# A minibinder against a plant histone methyltransferase

Our target was a histone H3 lysine-4 N-trimethyltransferase from flowering plants, possibly just one domain of it. The site combined an exposed β-strand edge, a neighboring loop and short helix, and a patch of aromatic side chains.

The target sequence: MVGRFPYDDEGRVVLEDGCLVYECNHLCKCSKTCPNRVLQNGLKVKLEVFKTEKKGWGVRACESILRGTFVCEFVGEVIDIQEANRRHKRYGKAGCYYFYDVGTHMRLMNDLMGSQENYVIDATKYGNVSRFLNHSCSPNLVSQLVLVESMDFQFAHVGFYAKHDIAAGEELTYDYRDELQPGEGSPCLCGASTCRGRLR

The starting binder, 84 residues long: MIIIVMDEDEDRIRYEPVLLYFPDDDDDDDDDTLNLLVLQNDKVVAEIILTSDKVVVRVDGKEIEFNNGVIVVDGGEVFVKEDN

Modelled complex:
């Protein structure tokens, strides 16, 4: 047992940013209403995809969202690094792709799973509402890795949780955390006072 | 392929995630026009066309245009409405 439960009695995440979330699964004796079954029970907040002024399409909250609330999962095709590299070259020519690199988070989170299988979730062709989430250097969402099916991290999910209270109508954003060389990427339009100026 | 773990438990109502598919028919401008297909249970249930100021929905051979449209995602459902 690594410590405390990841959610409070209201199903809001109580772990620090970047911590690995272990939800109850089919091996547990609890029911579907267990407060430690949040991401696996799906999206519960109402979201809108809308046209932003400068960043193309984005996602906003239809209702206020309390800090720690699960918002949505980053859904896409799970591919290995070799396939991700091939797609990156292809998409790079087109200028647009939607990757989430799960392996980087596992290395930062300490190697609890043993093997360091790097994989990417690619939402470029197949995804959900999370594909429309825009970047901010000062975001209102935080991503966390969530294990549901087993202790085998091969199928870790990426969940977005409210970093603080979010007002109805507020645009939802997360930090893409891209590592860019000086001069790489596109200008960042997030408007944050701590903006890093560039994004992929 | 598509690896979605949204329907986990068979003892109750299945939650079916909404998948969006983005065909290759786009240009270099990111926010001009974007076509997407709404998938449920591996079936295309709608086509949505996002333009600079409109959302067009094609479903069951009909086409519905929304000026100032938004796509609403509410649980496992996707629908379009005008933004007002």

Every structure and every effect on binding here was predicted by computation; none was measured.

Let's get our bearings. The binder's seventh strand paired with the target's strand edge, through backbone hydrogen bonds from Ile71 and Val73 to target Val49 and Leu47. Binder Leu20 and Phe22, in and just after the second strand, made similar bonds to target Gly127 and Lys125. Binder Leu34, Leu36 and Leu50 gathered around target Phe132. Each step mutated the best design so far, which I'll call the parent.

## The seventh and eighth strands

The first step, Val78Ile, was computed to be favorable. Neither side chain at this eighth-strand position kept any contact with the target, so the interface offered no explanation. Perhaps the extra carbon filled out the binder's own fold. Ile78 was carried forward.

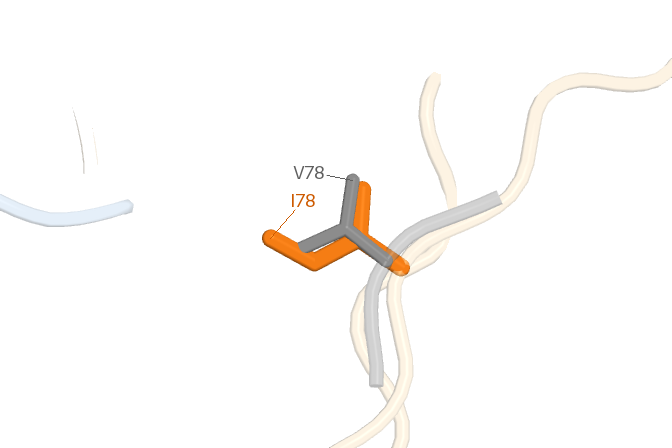
Val78Ile, with the old side chain gray and the new one orange; target residues, blue in these close-ups, were too distant to be drawn here. Only one of the repeated predictions is pictured each time, with dashes for its possible hydrogen bonds; only those that persist from model to model count as bonds in the text.

Next, Val70Thr was expected to hurt a great deal. Valine had rested against target Glu48 and Phe50. Threonine, similar in shape but with a hydroxyl replacing a methyl, hydrogen-bonded to Glu48 and let go of Phe50. The binder shifted, and its Leu36 and Leu50 left target Phe132. The new bond apparently could not pay for the lost nonpolar packing.

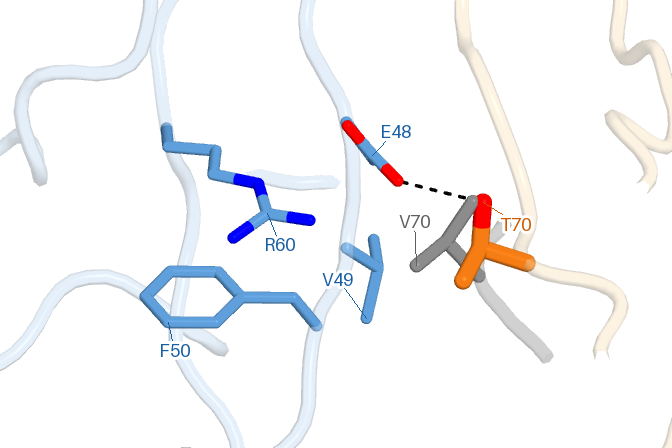
Val70Thr beside target Glu48, Val49, Phe50 and Arg60.

## The two backbone pairings

Asp9Phe + Leu20Phe was expected to help. Binder position 9, in a loop, had no lasting target contact before or after. Phe20 kept leucine's backbone bond to target Gly127 and its contact with Asn128, and in a shifted pose it also reached Phe132. Aromatic packing was a plausible benefit, though this step could not divide the credit. Both mutations joined Ile78 in the parent.

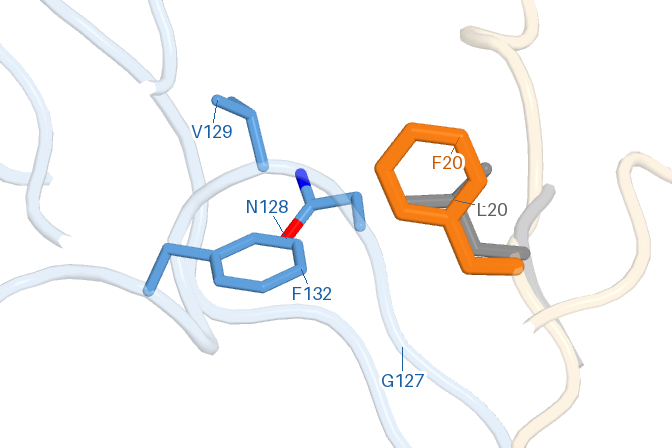
Leu20Phe among target Gly127, Asn128, Val129 and Phe132.

Ile71Asp + Asp83Glu was computed to be strongly unfavorable. In the parent, Ile71 had paired with and leaned on target Val49, while Asp83 formed a salt bridge with target Arg60. The variant could not be placed reliably, so its contacts were unknown. I would suspect Asp71, a charged residue ill suited to strands, but neither mutation was isolated.

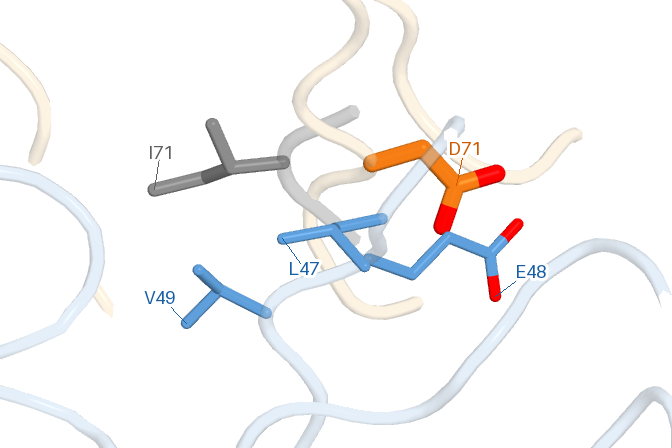
Ile71Asp, laid onto the parent's pose, near target Leu47, Glu48 and Val49.

Back on the second strand, Phe20Val was expected to hurt. Valine still touched target Phe132, but its backbone bond moved from target Gly127 to Tyr126, and binder Phe22 lost both its bond to and its packing against target Lys125. The smaller, branched residue seemed to hold this strand in a poorer alignment.

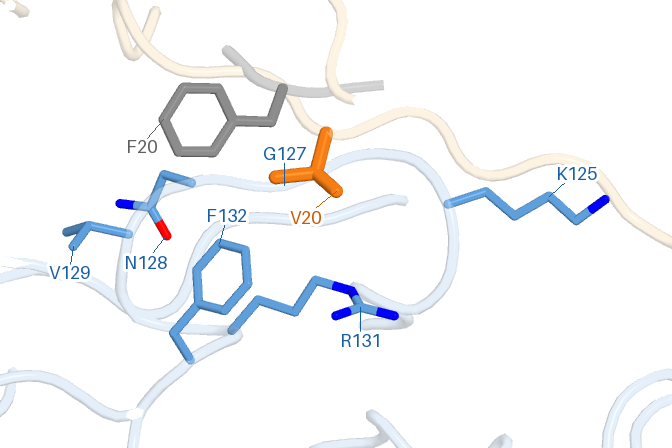
Phe20Val with target Lys125, Gly127, Asn128, Arg131 and Phe132.

The pair Leu19His + Ile71Met was computed to be very unfavorable. Binder residue 19 left target Tyr126 and Gly127 for Val75, while Met71 kept isoleucine's contacts with target Val49. Farther away, binder Leu36 and Leu50 lost target Phe132, and binder Val55 lost target Trp57. New contacts, including a salt bridge from binder Asp32 to target Lys51, apparently did not compensate.

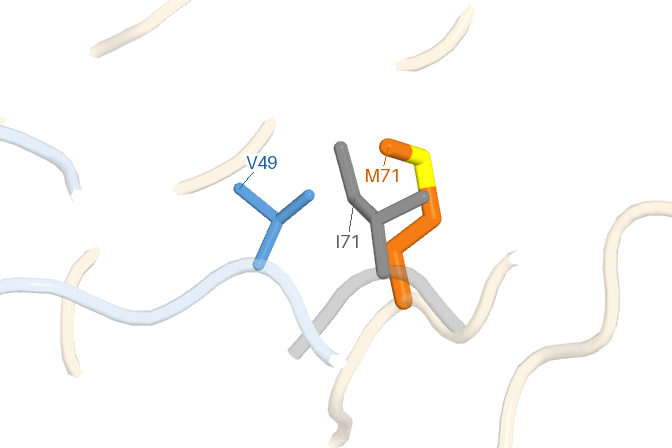
Ile71Met, from the double mutant, against target Val49.

Ile71Met alone was also expected to hurt, though less. Again the contacts with target Val49 survived and the Asp32 salt bridge appeared, and again binder Val55 came off target Trp57. Isoleucine's branched shape may have steadied the strand in a way flexible methionine could not.

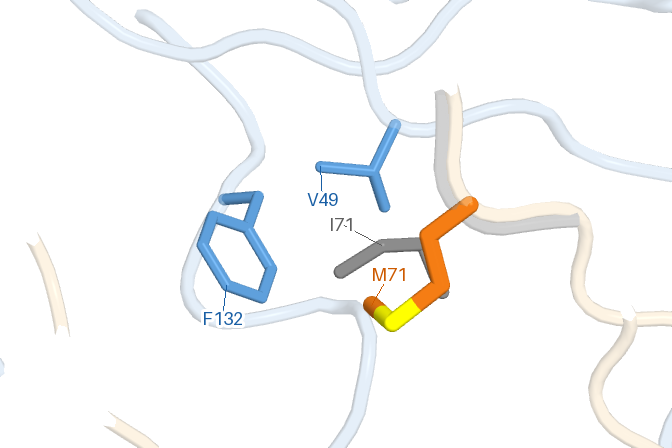
Ile71Met with target Val49 and Phe132.

## The aromatic patch and its surroundings

Leu50Met was computed to be neutral, and the parent stayed. From the fourth strand, methionine covered target Trp57 and Phe132 just as leucine had, suggesting that either hydrophobic chain fitted. Binder Arg14 picked up polar contacts with target Glu73 and His157, to no evident benefit.

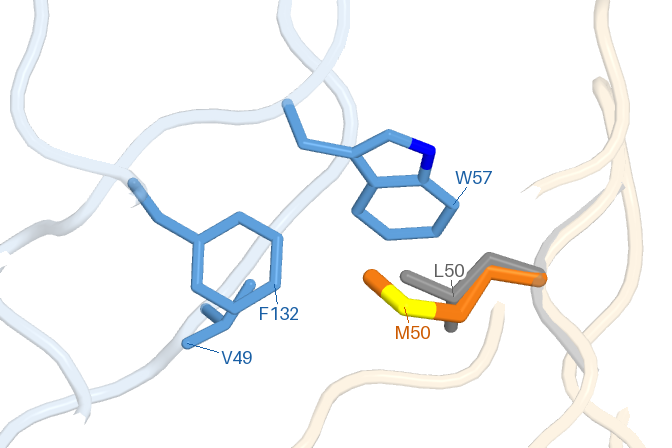
Leu50Met facing target Val49, Trp57 and Phe132.

Leu19Glu + Leu39Phe was expected to hurt. Both binder leucines had lain against target Tyr126. Now Glu19 only grazed target Val75 and Gly127, and Phe39 found no stable partner. Uncovering the tyrosine ring probably mattered, but either mutation could have been responsible.

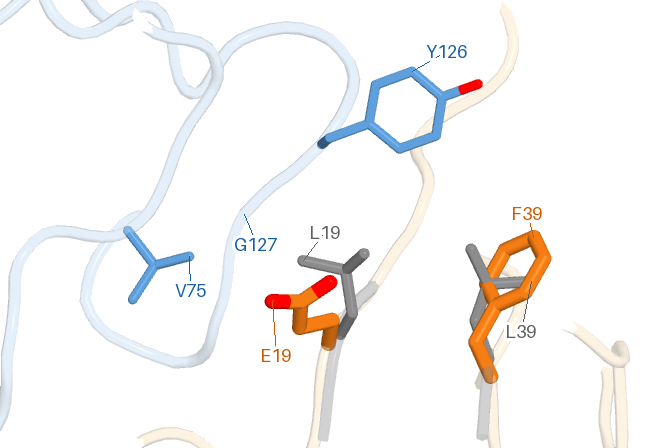
Leu19Glu + Leu39Phe near target Val75, Tyr126 and Gly127.

Val70Trp + Val73Tyr was computed to be unfavorable by a wide margin. Tyr73 retained valine's contacts with target Leu43, Leu47 and Val129, whereas Trp70 kept target Glu48 but lost Phe50. The binder moved, and its Leu36, Leu50 and Val55 lost contacts on the aromatic patch. The added bulk may have kept the sheet from seating as before.

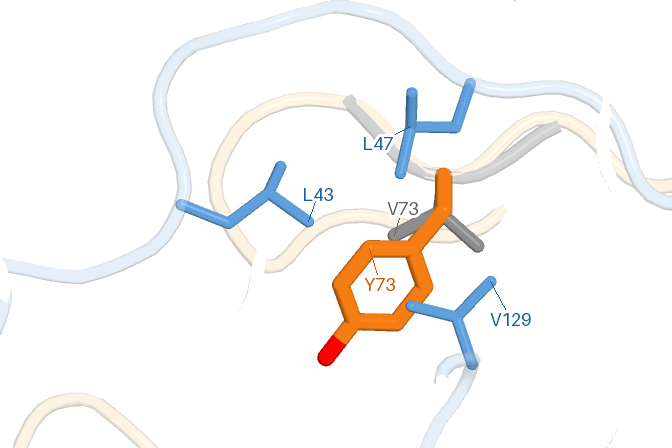
Val73Tyr among target Leu43, Leu47 and Val129.

Ile13Ser + Gly69Phe was expected to hurt badly. In a binder loop, serine gave up isoleucine's contact with target Lys32. Phe69 pressed against target Trp57, which glycine had only brushed, but binder Val55 lost that tryptophan, and binder Leu36 and Leu50 lost target Phe132. Possibly the new ring displaced existing packing, although the loop mutation could also have contributed.

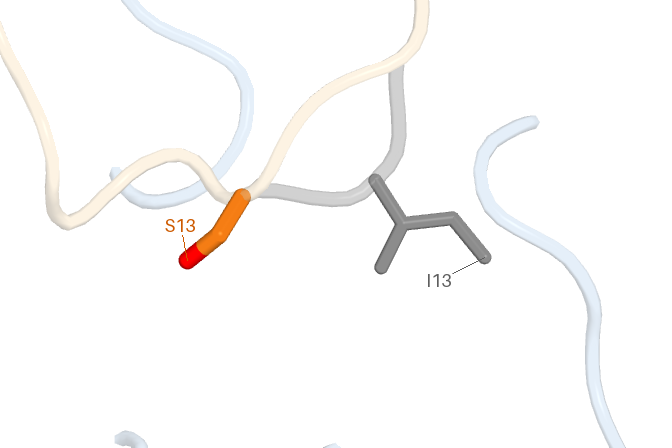
Ile13Ser, with the parent laid onto the new pose and no target residue near enough to draw.

## The binder's loops and the Tyr126 edge of the target

Arg14Thr + Ser52Thr was expected to make little difference and was not kept. Binder residue 14 lost a glancing contact with target Gln40, and residue 52 still only skimmed target Lys51. Binder Tyr15 gained contacts with target Leu39 and Glu149, but these peripheral changes seemed to count for little.

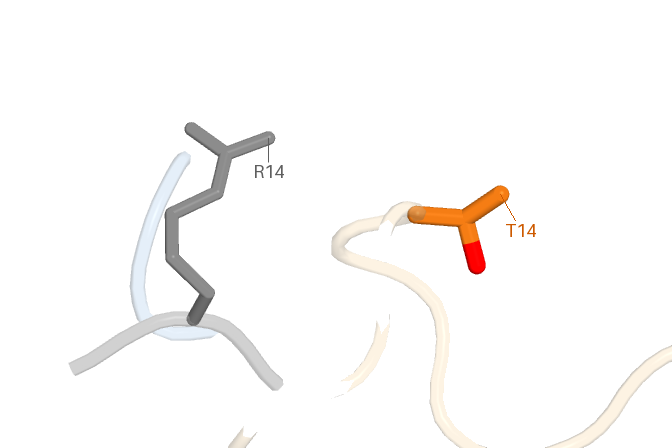
Arg14Thr, with the parent laid onto the new pose and no target residue within drawing range.

Leu19Tyr was computed to be about even with the parent, which remained in place. The new ring kept leucine's contact with target Tyr126 but not Gly127, suggesting that the latter was dispensable.

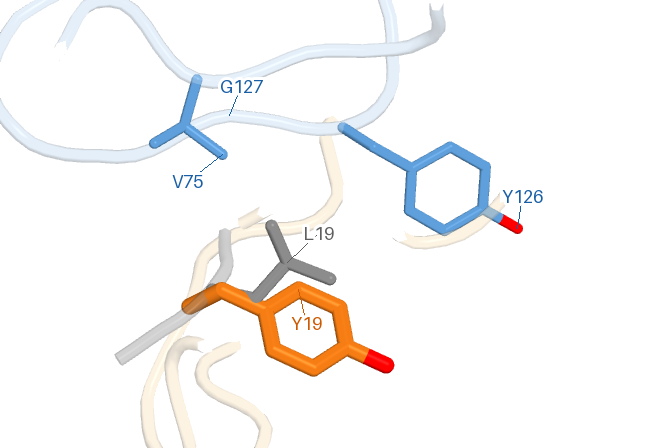
Leu19Tyr beside target Val75, Tyr126 and Gly127.

Leu19His, now by itself, was expected neither to help nor to hurt, and was not adopted. Histidine, too, stayed on target Tyr126. Recall that alongside Ile71Met it had left that ring, and the pair had fared worse than Ile71Met alone. A mutation tolerated singly could apparently add to the cost of another.

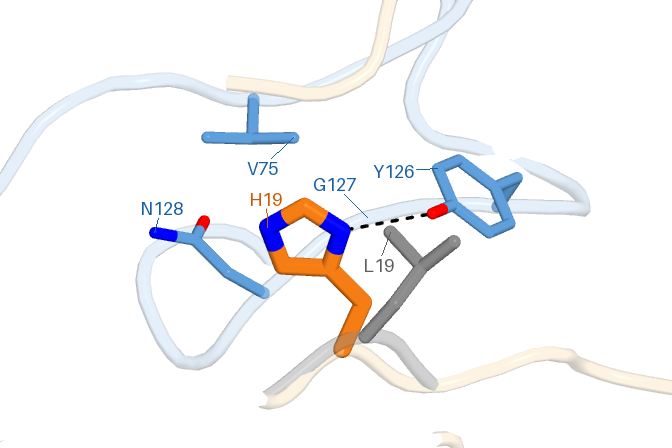
Leu19His with target Val75, Tyr126, Gly127 and Asn128.

Asp26Glu was computed to be neutral, leaving the parent unchanged. It lengthened an acidic side chain in a binder loop, and neither version engaged the target consistently.

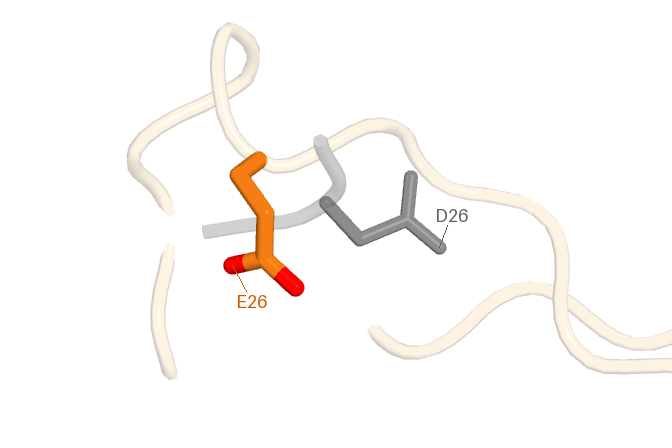
Asp26Glu, with no target residue close enough to show.

## The target's charged side chains

Val70Glu + Lys81Asn was expected to hurt severely. Glu70 formed a salt bridge with target Arg60, but it sat near the like charge of Glu48 and lost Phe50. Asn81 gave up lysine's salt bridge to that same glutamate. The pose shifted, with losses of packing at binder Leu50, Val55 and Ile71. Repulsion and poorer hydrophobic contact probably both played a part.

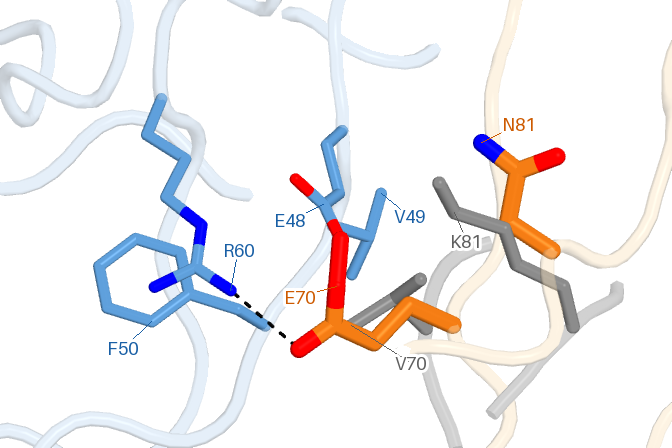
Val70Glu + Lys81Asn near target Glu48, Val49, Phe50 and Arg60.

On the third strand, Leu34Glu was computed to be roughly neutral and was not retained. As the binder shifted, this residue traded packing on target Phe132 for a salt bridge with Arg131. Here the exchange seemed to break even.

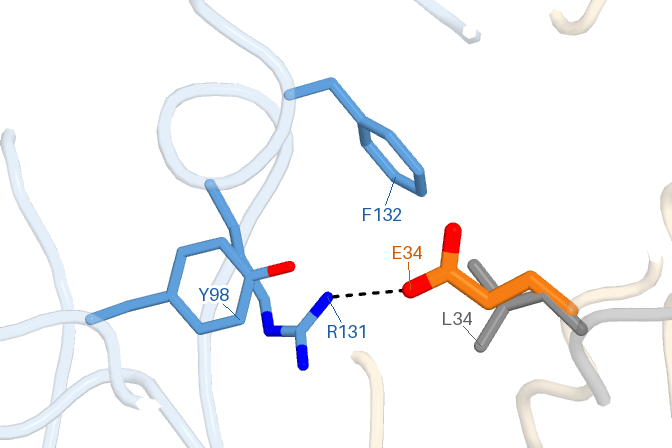
Leu34Glu with target Tyr98, Arg131 and Phe132.

## The whole interface

The best design overall carried Asp9Phe + Leu20Phe + Val78Ile. It was predicted to bind better than the starting design, and its interface was modelled with confidence.

Its sequence: MIIIVMDEFEDRIRYEPVLFYFPDDDDDDDDDTLNLLVLQNDKVVAEIILTSDKVVVRVDGKEIEFNNGVIVVDGGEIFVKEDN

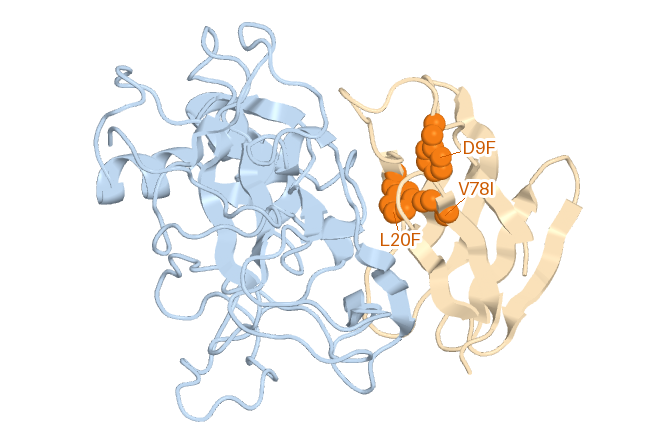
The final complex, with the target pale blue, the binder pale orange, and the side chains from Asp9Phe, Leu20Phe and Val78Ile as orange spheres.

So what did this target want? The predictions favored two stretches of backbone pairing with hydrophobic packing between them. Along target Leu47 to Phe50, that meant compact, branched, nonpolar residues, most clearly binder Val70 and Ile71. Binder Val73 continued the pairing, and Lys81 and Asp83 supplied salt bridges, though none of these three was tested alone. Along target Lys125 to Asn128, the predictions preferred phenylalanine to valine at binder position 20, with Phe22 anchored nearby. Leucine, tyrosine or histidine served at position 19, provided it stayed on target Tyr126.

Between those stretches, the favored designs kept binder Leu36 and either leucine or methionine at position 50 on target Phe132, and the best also had Val55 on target Trp57. Every strongly unfavorable variant that could be placed had lost the contact between binder Leu50 and target Phe132, without position 50 itself being mutated. Binder position 34 was forgiving enough to accept a charge.

The predictions argued against polar or bulky replacements around binder positions 69 to 71, and against even methionine at 71. New hydrogen bonds and salt bridges did not rescue designs that loosened that central packing.